Nanobody variants against the Penicillium acyl-coenzyme A thioesterase THEM4

The surface of THEM4 covered by this nanobody was a largely hydrophobic patch of β-strands, built from leucines, prolines and a tryptophan, with charged and polar residues alongside. All structures and outcomes here were computed, so each verdict reflects a predicted interface and not a laboratory measurement.

Target sequence: MRSLFEGYRPTFKPHSLGYEAESLLLLTPSQQMCYYDGKLFGGYIALLMDRILADCCKHKDKPAFTAYLNTSFNHSVPPSGPMLLRAWPEKVEGRKVFLKGSVRIPGKEAHDWVDAVRTDALFIRPKP

Starting nanobody: QVQLVESGGGLVQAGGSLRLSCAASGRTFSTLNFGWFRQAPGKERDIVAAIFAIGGYTYYADSVKGRFTISRDNAKNTVYLQMNSLKPEDTAVYYCNAPKNGIGFFSSDSSWGQGTQVTVSS

Predicted structure:
């Protein structure tokens, strides 16, 4: 499990509905799960997103449970390049935490990052 | 294995500028990725900026974009953080980090240096 998340270290900042999370990640060669011709496997991207979304909505150090994870793959993510994982809450209704997330990769312009993957998710916090 | 020494911090008035330096020694500088991080008292450690060896890409946190510039000088084995238009919320200890070859930028390695204090007064 640690090797799949090597280098993953989210930072958090306050949000009106809790916290935003982001993690800048550069995969090791052993983490670079490619499907074809240097494209990162979409299932692995979804795994990374599930992790940061869960970290974004933790309650008393207990993880929330994934109800759904709707992921749109708009650009291929190079396995050897940097990526920025992001998660933030959109709405909270009791134990239901509705979240958004993205994977950003470097764009063509200096200092620009573009959303290559976007996620809408629902997580359910455990009962108190 | 690389050794990093941060410098250039200090006290500055709001609106002012500082340039932080991160001197690297021991290993091949040009193949390393570097990040600047900061931690204010009672706050989490946040990434500020990063510069990547491959492609020369840079990353900036939203709070500093347009004000801070990360750069590298391979001849001097040094990474810089030019901080302009400083605000009181930029007050923090600033740290430089370079992940080991084959390890992600934010590995669980806890070997951070002392950093350099930046204090911005209003």
């Amino acid at each position: 499990m640690r090797s799949l998340f090597e280098g993953y270290r989210p930072t958090f900042k306050p949000h009106s509905l809790g916290y935003e999370a982001e993690s800048l990640l550069l995969l090791t060669p052993s983490q670079q799960m490619c499907y074809y011709d240097g494209k990162l496997f979409g299932g692995y991207i979804a795994l990374l997103m599930d992790r940061i979304l869960a970290d974004c909505c933790k309650h008393k150090d207990k993880p929330a449970f994934t109800a759904y994870l709707n992921t749109s793959f708009n650009h291929s993510v190079p396995p050897s390049g940097p990526m920025l994982l992001r998660a933030w809450p959109e709405k909270v209704e009791g134990r239901k935490v509705f979240l958004k997330g993205s994977v950003r990769i470097p764009g063509k312009e200096a200092h620009d990052w573009v959303d290559a993957v976007r996620t809408d998710a629902l997580f359910i916090r455990p009962k108190p | 294995q690389v050794q990093l020494v941060e410098s250039g911090g200090g006290l500055v008035q709001a609106g002012g500028s500082l340039r932080l330096s991160c001197a690297a020694s021991g290993r091949t500088f040009s193949t390393l990725n570097f990040g600047w991080f900061r931690q204010a008292p009672g706050k989490e450690r946040d990434i500020v900026a990063a510069i990547f060896a491959i492609g020369g890409y840079t990353y900036y946190a939203d709070s500093v974009k347009g004000r801070f510039t990360i750069s590298r000088d391979n001849a001097k084995n040094t990474v810089y953080l030019q901080m302009n238009s400083l605000k009181p919320e930029d007050t923090a200890v600033y740290y430089c980090n370079a992940p080991k070859n084959g390890i992600g930028f934010f590995s669980s390695d806890s070997s951070w240096g002392q950093g350099t204090q930046v204090t911005v007064s209003s």

Residues are numbered sequentially along each chain, not by an antibody scheme. At the start, binder Ile47, Phe52, Phe105 and Phe106 gathered around target Leu24. In CDR2, Phe52, Thr58 and Tyr59 also met target Trp113. Each variant was made from, and compared with, the best design up to that point, called the baseline.

Variant 1. Phe105Trp + Ser107Gly, both in CDR3, gave a better predicted binder and became the baseline. Phe105 had rested on target Leu24. In a shifted pose, the tryptophan lay among target Phe5, Gly7, Tyr8, Ser23, Leu25, Leu48 and Leu85, a mostly nonpolar pocket suited to an aromatic ring, and hydrogen-bonded to the backbone of target Leu4. Position 107 only grazed the target before and after. Binder Ile103 gained contact with target Leu26 and Thr28, while binder Thr58 lost its hydrogen bond to target His111. This variant alone could not assign the gain to either mutation.

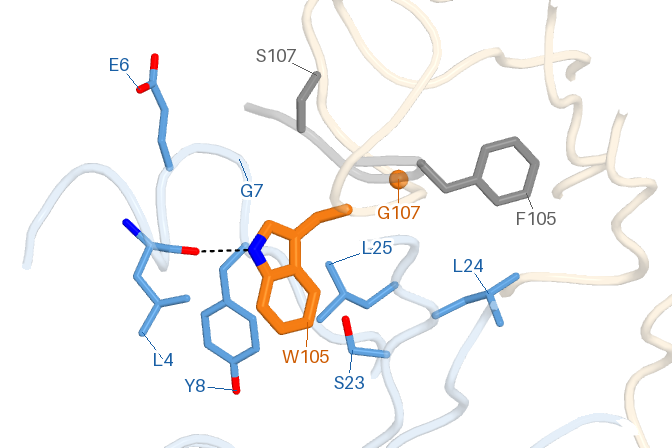
Phe105Trp + Ser107Gly, with old side chains in gray, new ones in orange, and target residues, including Leu4, Tyr8, Leu24 and Leu25, in blue. Each close-up shows one of several predicted models, with close polar atoms joined by dashes; the discussion ignores those that don't recur across predictions.

Variant 2. Gly104Asp was predicted to destabilize the complex severely and was dropped. This CDR3 glycine had formed a backbone-to-backbone hydrogen bond with target Leu26, and with aspartate no reliable binding pose emerged. So close an approach to a hydrophobic strand probably left little room for a charged side chain.

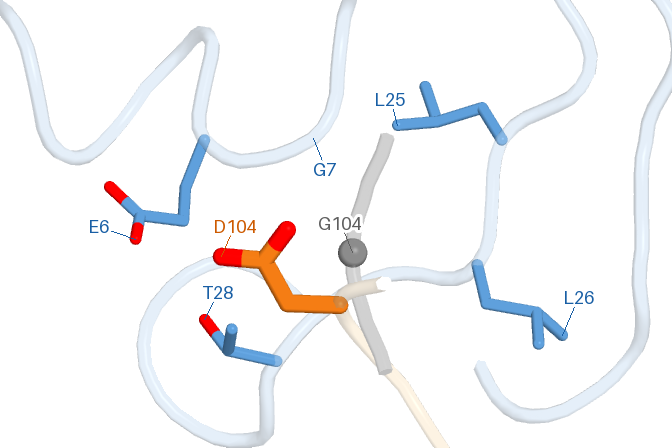
Gly104Asp with target Glu6, Gly7, Leu25, Leu26 and Thr28.

Variant 3. Gly104Asp + Phe106Tyr was a poorer predicted binder, and the baseline stood. The pose moved, and both positions lost their main-chain hydrogen bonds, to target Leu26 and Leu24 respectively. Asp104 found no lasting partner, while Tyr106 lay against target Arg9 instead of Leu24. A new salt bridge from binder Asp62 to target Lys13 apparently did not make up for the loss of CDR3's pairing with the strand.

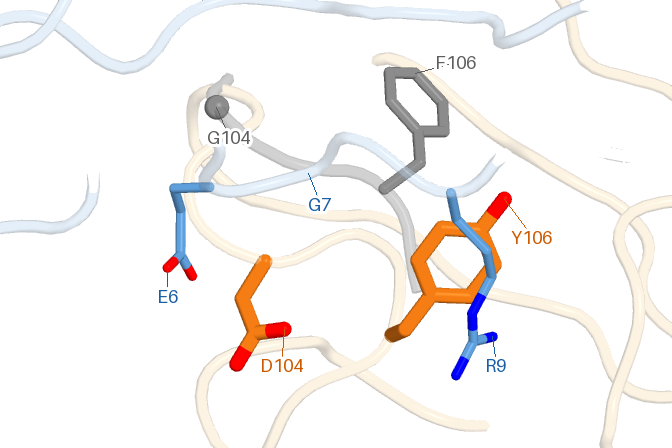
Gly104Asp + Phe106Tyr near target Glu6, Gly7 and Arg9, with the old binder laid onto the new pose.

Variant 4. Asn33Ser, in CDR1, was expected to enhance affinity and was carried forward. Asparagine and serine alike made only glancing contact with target Leu26, but binder Ile54 now settled against that leucine. The shorter side chain may have given CDR2 room to close in, which would make the benefit indirect.

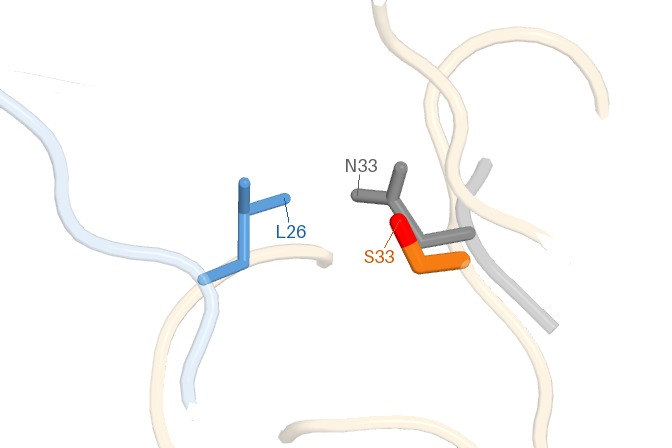
Asn33Ser beside target Leu26.

Variant 5. Gly104Asp, now on the Ser33 baseline, was expected to reduce affinity sharply and was not kept. The glycine had still been bonded to the backbone of target Leu26, and the mutant could not be placed with confidence. The change in CDR1 had evidently made aspartate no easier to accommodate.

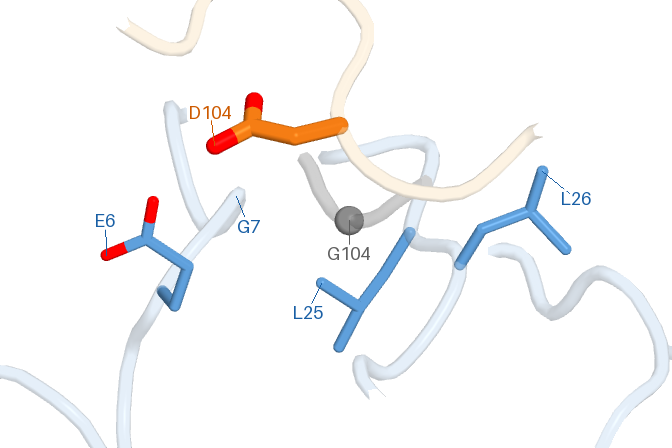
Gly104Asp with target Glu6, Gly7, Leu25 and Leu26.

Variant 6. Phe106Tyr on its own made a much poorer predicted binder and was discarded. Tyrosine preserved both the packing and the backbone hydrogen bond with target Leu24, so the local contacts did not explain the result. The losses were in the framework, where binder Phe37 left target Thr11, and binder Glu44 gave up its hydrogen bond to target His59 and its salt bridge to target Lys60. How the added hydroxyl might cause this was unclear.

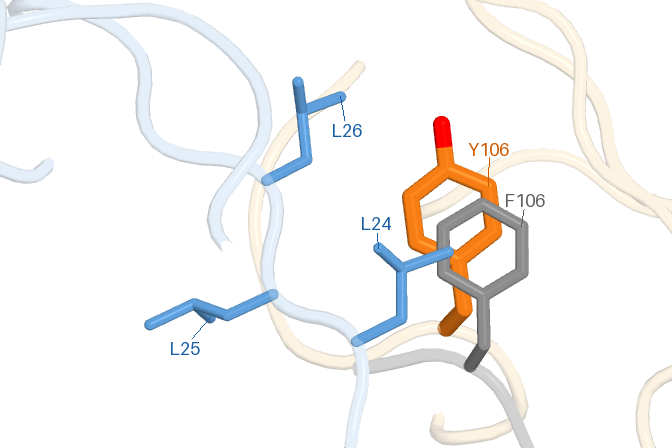
Phe106Tyr alongside target Leu24, Leu25 and Leu26.

Variant 7. Phe52Leu + Ser108Ala was predicted to destabilize the complex greatly, so neither mutation was retained. In CDR2, Phe52 had spanned target Leu24, Leu26, Pro82 and Trp113, while Ser108 in CDR3 had sat against target Gly7. The variant had no dependable pose. Leucine may have covered the hydrophobic patch less well than a flat ring, but the effects of the two mutations could not be separated.

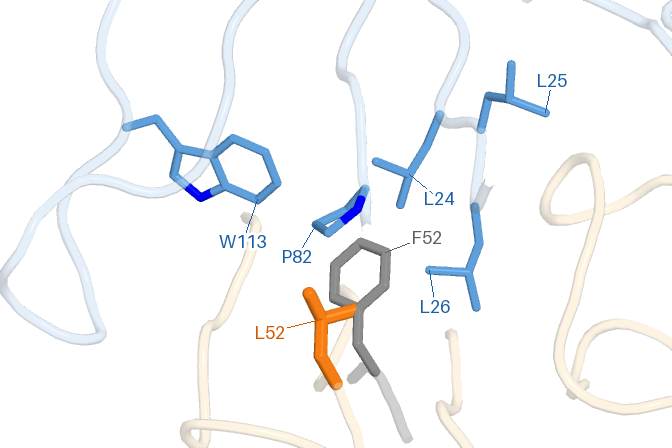
Phe52Leu with target Leu24, Leu26, Pro82 and Trp113.

Variant 8. With Gly56Tyr, the nanobody was a far poorer predicted binder, and the glycine stayed. Like glycine, the tyrosine merely brushed target Ala110, so its ring added no real packing. Meanwhile binder Ile54 came away from target Leu26, and binder Tyr57 from target Pro82. A bulky residue here may have distorted the CDR2 turn that positioned those neighbors.

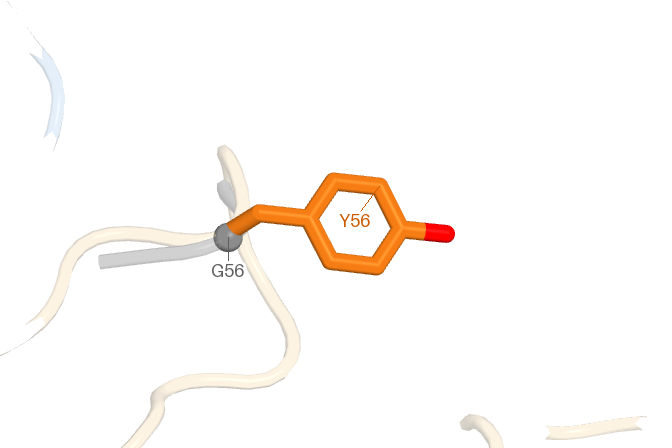
Gly56Tyr, with no target residue close enough to be drawn.

Variant 9. Trp105Asn was expected to reduce affinity greatly and was rejected. The tryptophan had occupied the pocket lined by target Phe5, Tyr8, Leu25, Leu48 and Leu85, and no convincing complex was modelled with asparagine. A small polar amide would probably leave much of that space empty and be costly to bury.

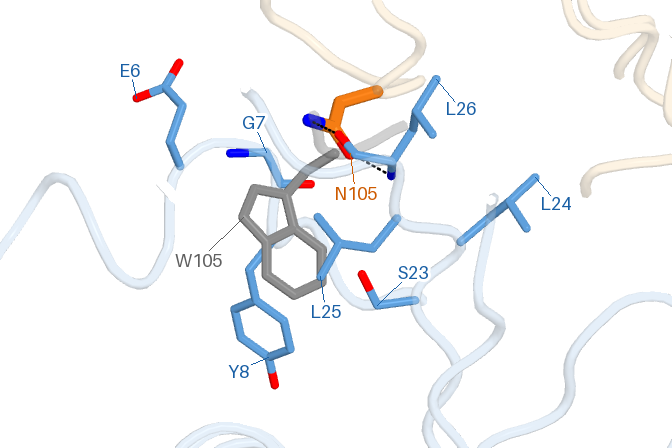
Trp105Asn with target Gly7, Tyr8 and Ser23 through Leu26.

Variant 10. Ala50Val + Gly56Arg, both in CDR2, was predicted to destabilize the complex and left the baseline unchanged. Valine pressed against target Leu24, which alanine had hardly reached, whereas arginine lost the faint contact with target Ala110 and made no steady one in its place. Losing Gly56 was a plausible cause, given variant 8, but the valine was never tested alone.

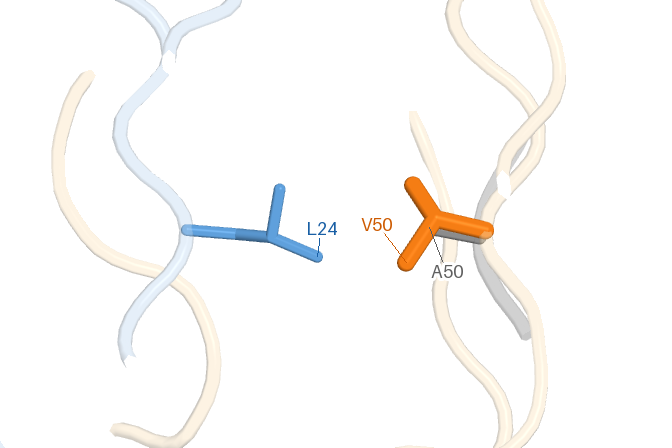
Ala50Val beside target Leu24.

Variant 11. Trp105Phe was predicted to stabilize the complex and gave the new baseline. The restored phenylalanine did not return to its starting place on target Leu24. It stayed in the pocket, against target Phe5, Gly7, Tyr8 and Leu25, though without tryptophan's reach to target Ser23, Leu48 and Leu85. The contacts alone did not explain the gain, but the smaller ring may have fitted with less strain. Tryptophan was therefore not needed for the loop to reach this site.

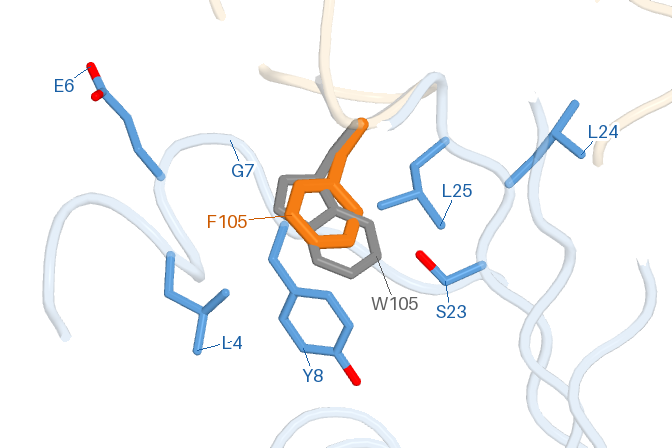
Trp105Phe among target Leu4, Gly7, Tyr8, Ser23, Leu24 and Leu25.

Variant 12. Phe52Val produced a much poorer predicted binder and was set aside. The ring had covered target Leu24, Leu26, Pro82 and Trp113, and without it the pose became uncertain. Valine was probably too short to bridge those residues. Unlike variant 7, this isolated the cost to position 52.

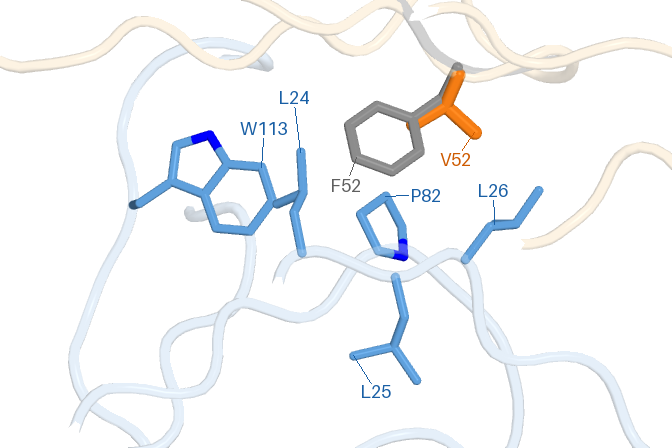
Phe52Val laid onto the earlier design's pose, with target Leu24, Leu26, Pro82 and Trp113.

Variant 13. Phe52Ile was expected to reduce affinity steeply, so phenylalanine remained. Although larger than valine, isoleucine also yielded no trustworthy pose. Hydrophobicity alone seemed insufficient here, perhaps because a broad aromatic face packs better than a branched chain against the target's proline and tryptophan rings.

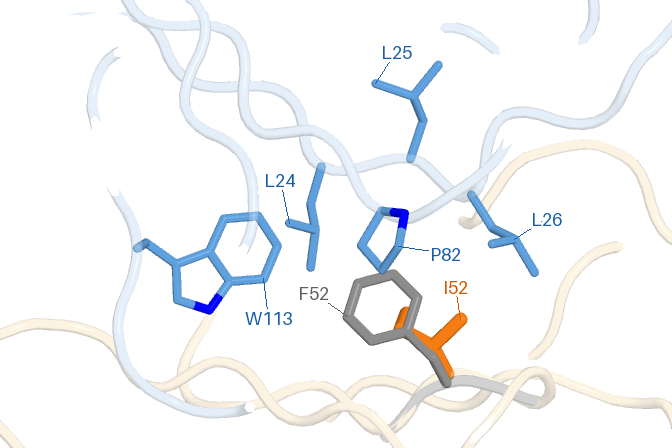
Phe52Ile superimposed on the earlier design's pose, with target Leu24, Leu26, Pro82 and Trp113.

Variant 14. Gly104Asp, this time next to Phe105, was predicted to destabilize the complex heavily and was dropped. The baseline's main-chain bond to target Leu26 again gave way to an uncertain pose. The penalty thus held with either aromatic residue at position 105.

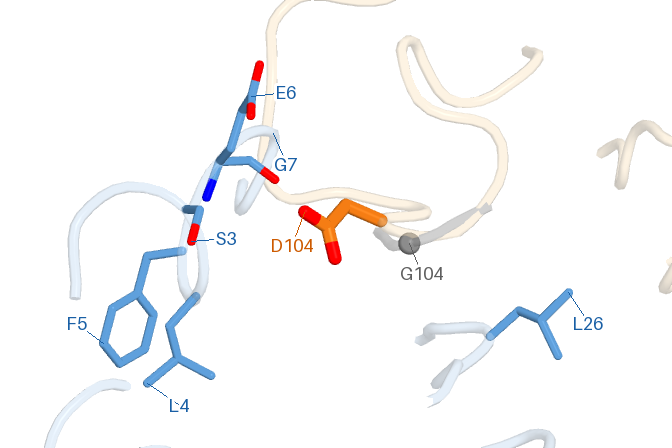
Gly104Asp laid onto the earlier design's pose, with target Ser3 through Gly7 and Leu26.

Variant 15. Gly104Ser was a far poorer predicted binder and was not adopted. Even this small, uncharged residue left no well-defined complex where glycine had paired with target Leu26. Charge was thus unlikely to be the whole problem with aspartate. The position may have lacked room for a side chain, or required backbone angles that glycine adopts most easily.

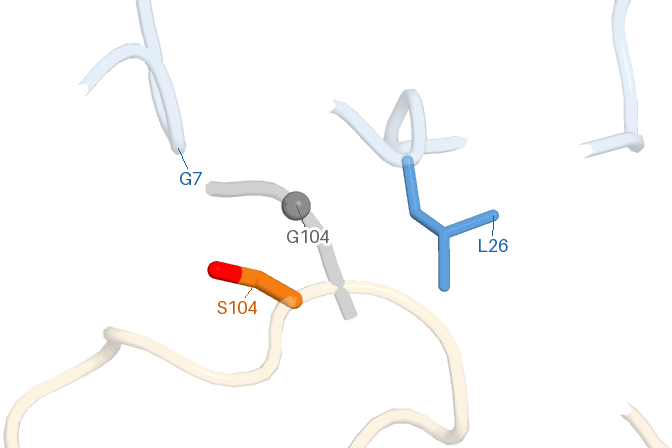
Gly104Ser with target Gly7 and Leu26.

Variant 16. Gly107Ser, a return to the starting residue, was expected to reduce affinity by a wide margin, and glycine was kept. Gly107 had only skimmed target Arg9, yet with serine the nanobody could not be docked reliably. This isolated a mutation from variant 1 and showed that the baseline depended on it. With so little direct contact, the glycine probably acted by letting CDR3 bend into its bound shape.

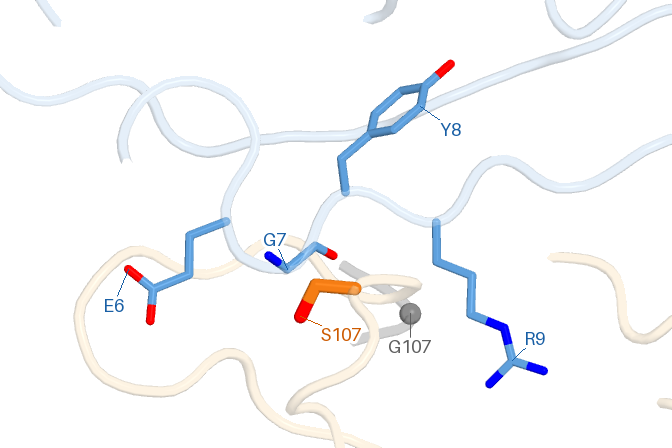
Gly107Ser laid onto the earlier design's pose, with target Glu6, Gly7, Tyr8 and Arg9.

Variant 17. Gly104Pro was predicted to destabilize the complex strongly, and the baseline held. The hydrogen bond to target Leu26 disappeared, and proline made no consistent contact. As the pose shifted, binder Phe105 picked up target Leu24, while framework Phe37 and Glu44 parted from target Thr11 and His59. Proline has a constrained backbone and no amide hydrogen, so it probably disrupted the same close pairing as aspartate and serine.

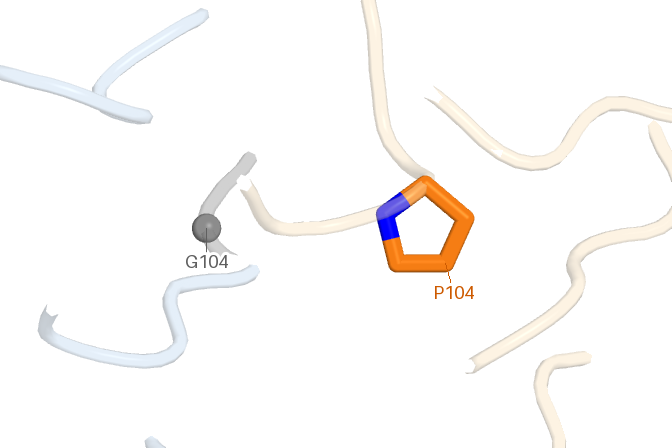
Gly104Pro, with the old binder laid onto the new pose and no target residue near enough to be drawn.

The best design overall was variant 11, a far better predicted binder than the starting nanobody. Because position 105 had returned to phenylalanine, it differed from the start only by Asn33Ser + Ser107Gly.

Final nanobody: QVQLVESGGGLVQAGGSLRLSCAASGRTFSTLSFGWFRQAPGKERDIVAAIFAIGGYTYYADSVKGRFTISRDNAKNTVYLQMNSLKPEDTAVYYCNAPKNGIGFFGSDSSWGQGTQVTVSS

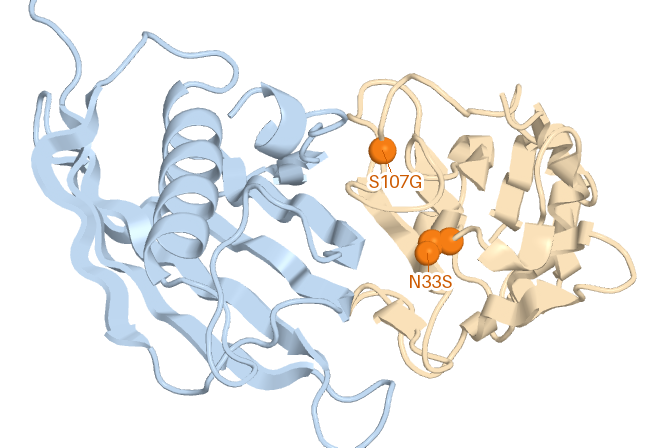
The whole final complex, with the target in pale blue, the binder in pale orange, and side chains that differ from the start as orange spheres.

Taken together, the predictions favored a binder that held the target's Leu24 to Leu26 strand through both backbone pairing and aromatic packing. In CDR3, Gly104 and Phe106 supplied the main-chain hydrogen bonds. Between them, position 105 needed an aromatic ring for the pocket at target Phe5, Tyr8 and Leu25, with phenylalanine preferred to tryptophan. In CDR2, Phe52 covered target Leu24, Leu26, Pro82 and Trp113, supported by binder Ile54, Tyr57 and Tyr59. Salt bridges from binder Glu44, Lys100 and Asp109 to target Lys60, Glu6 and Arg9, respectively, accompanied this core, although those positions were never mutated.

The predictions also favored small residues that did little packing themselves: serine over asparagine at binder position 33, and glycine at 56, 104 and 107. They weighed against replacing those glycines, and against an aliphatic side chain at 52, a small polar one at 105 or an added hydroxyl on the ring at 106.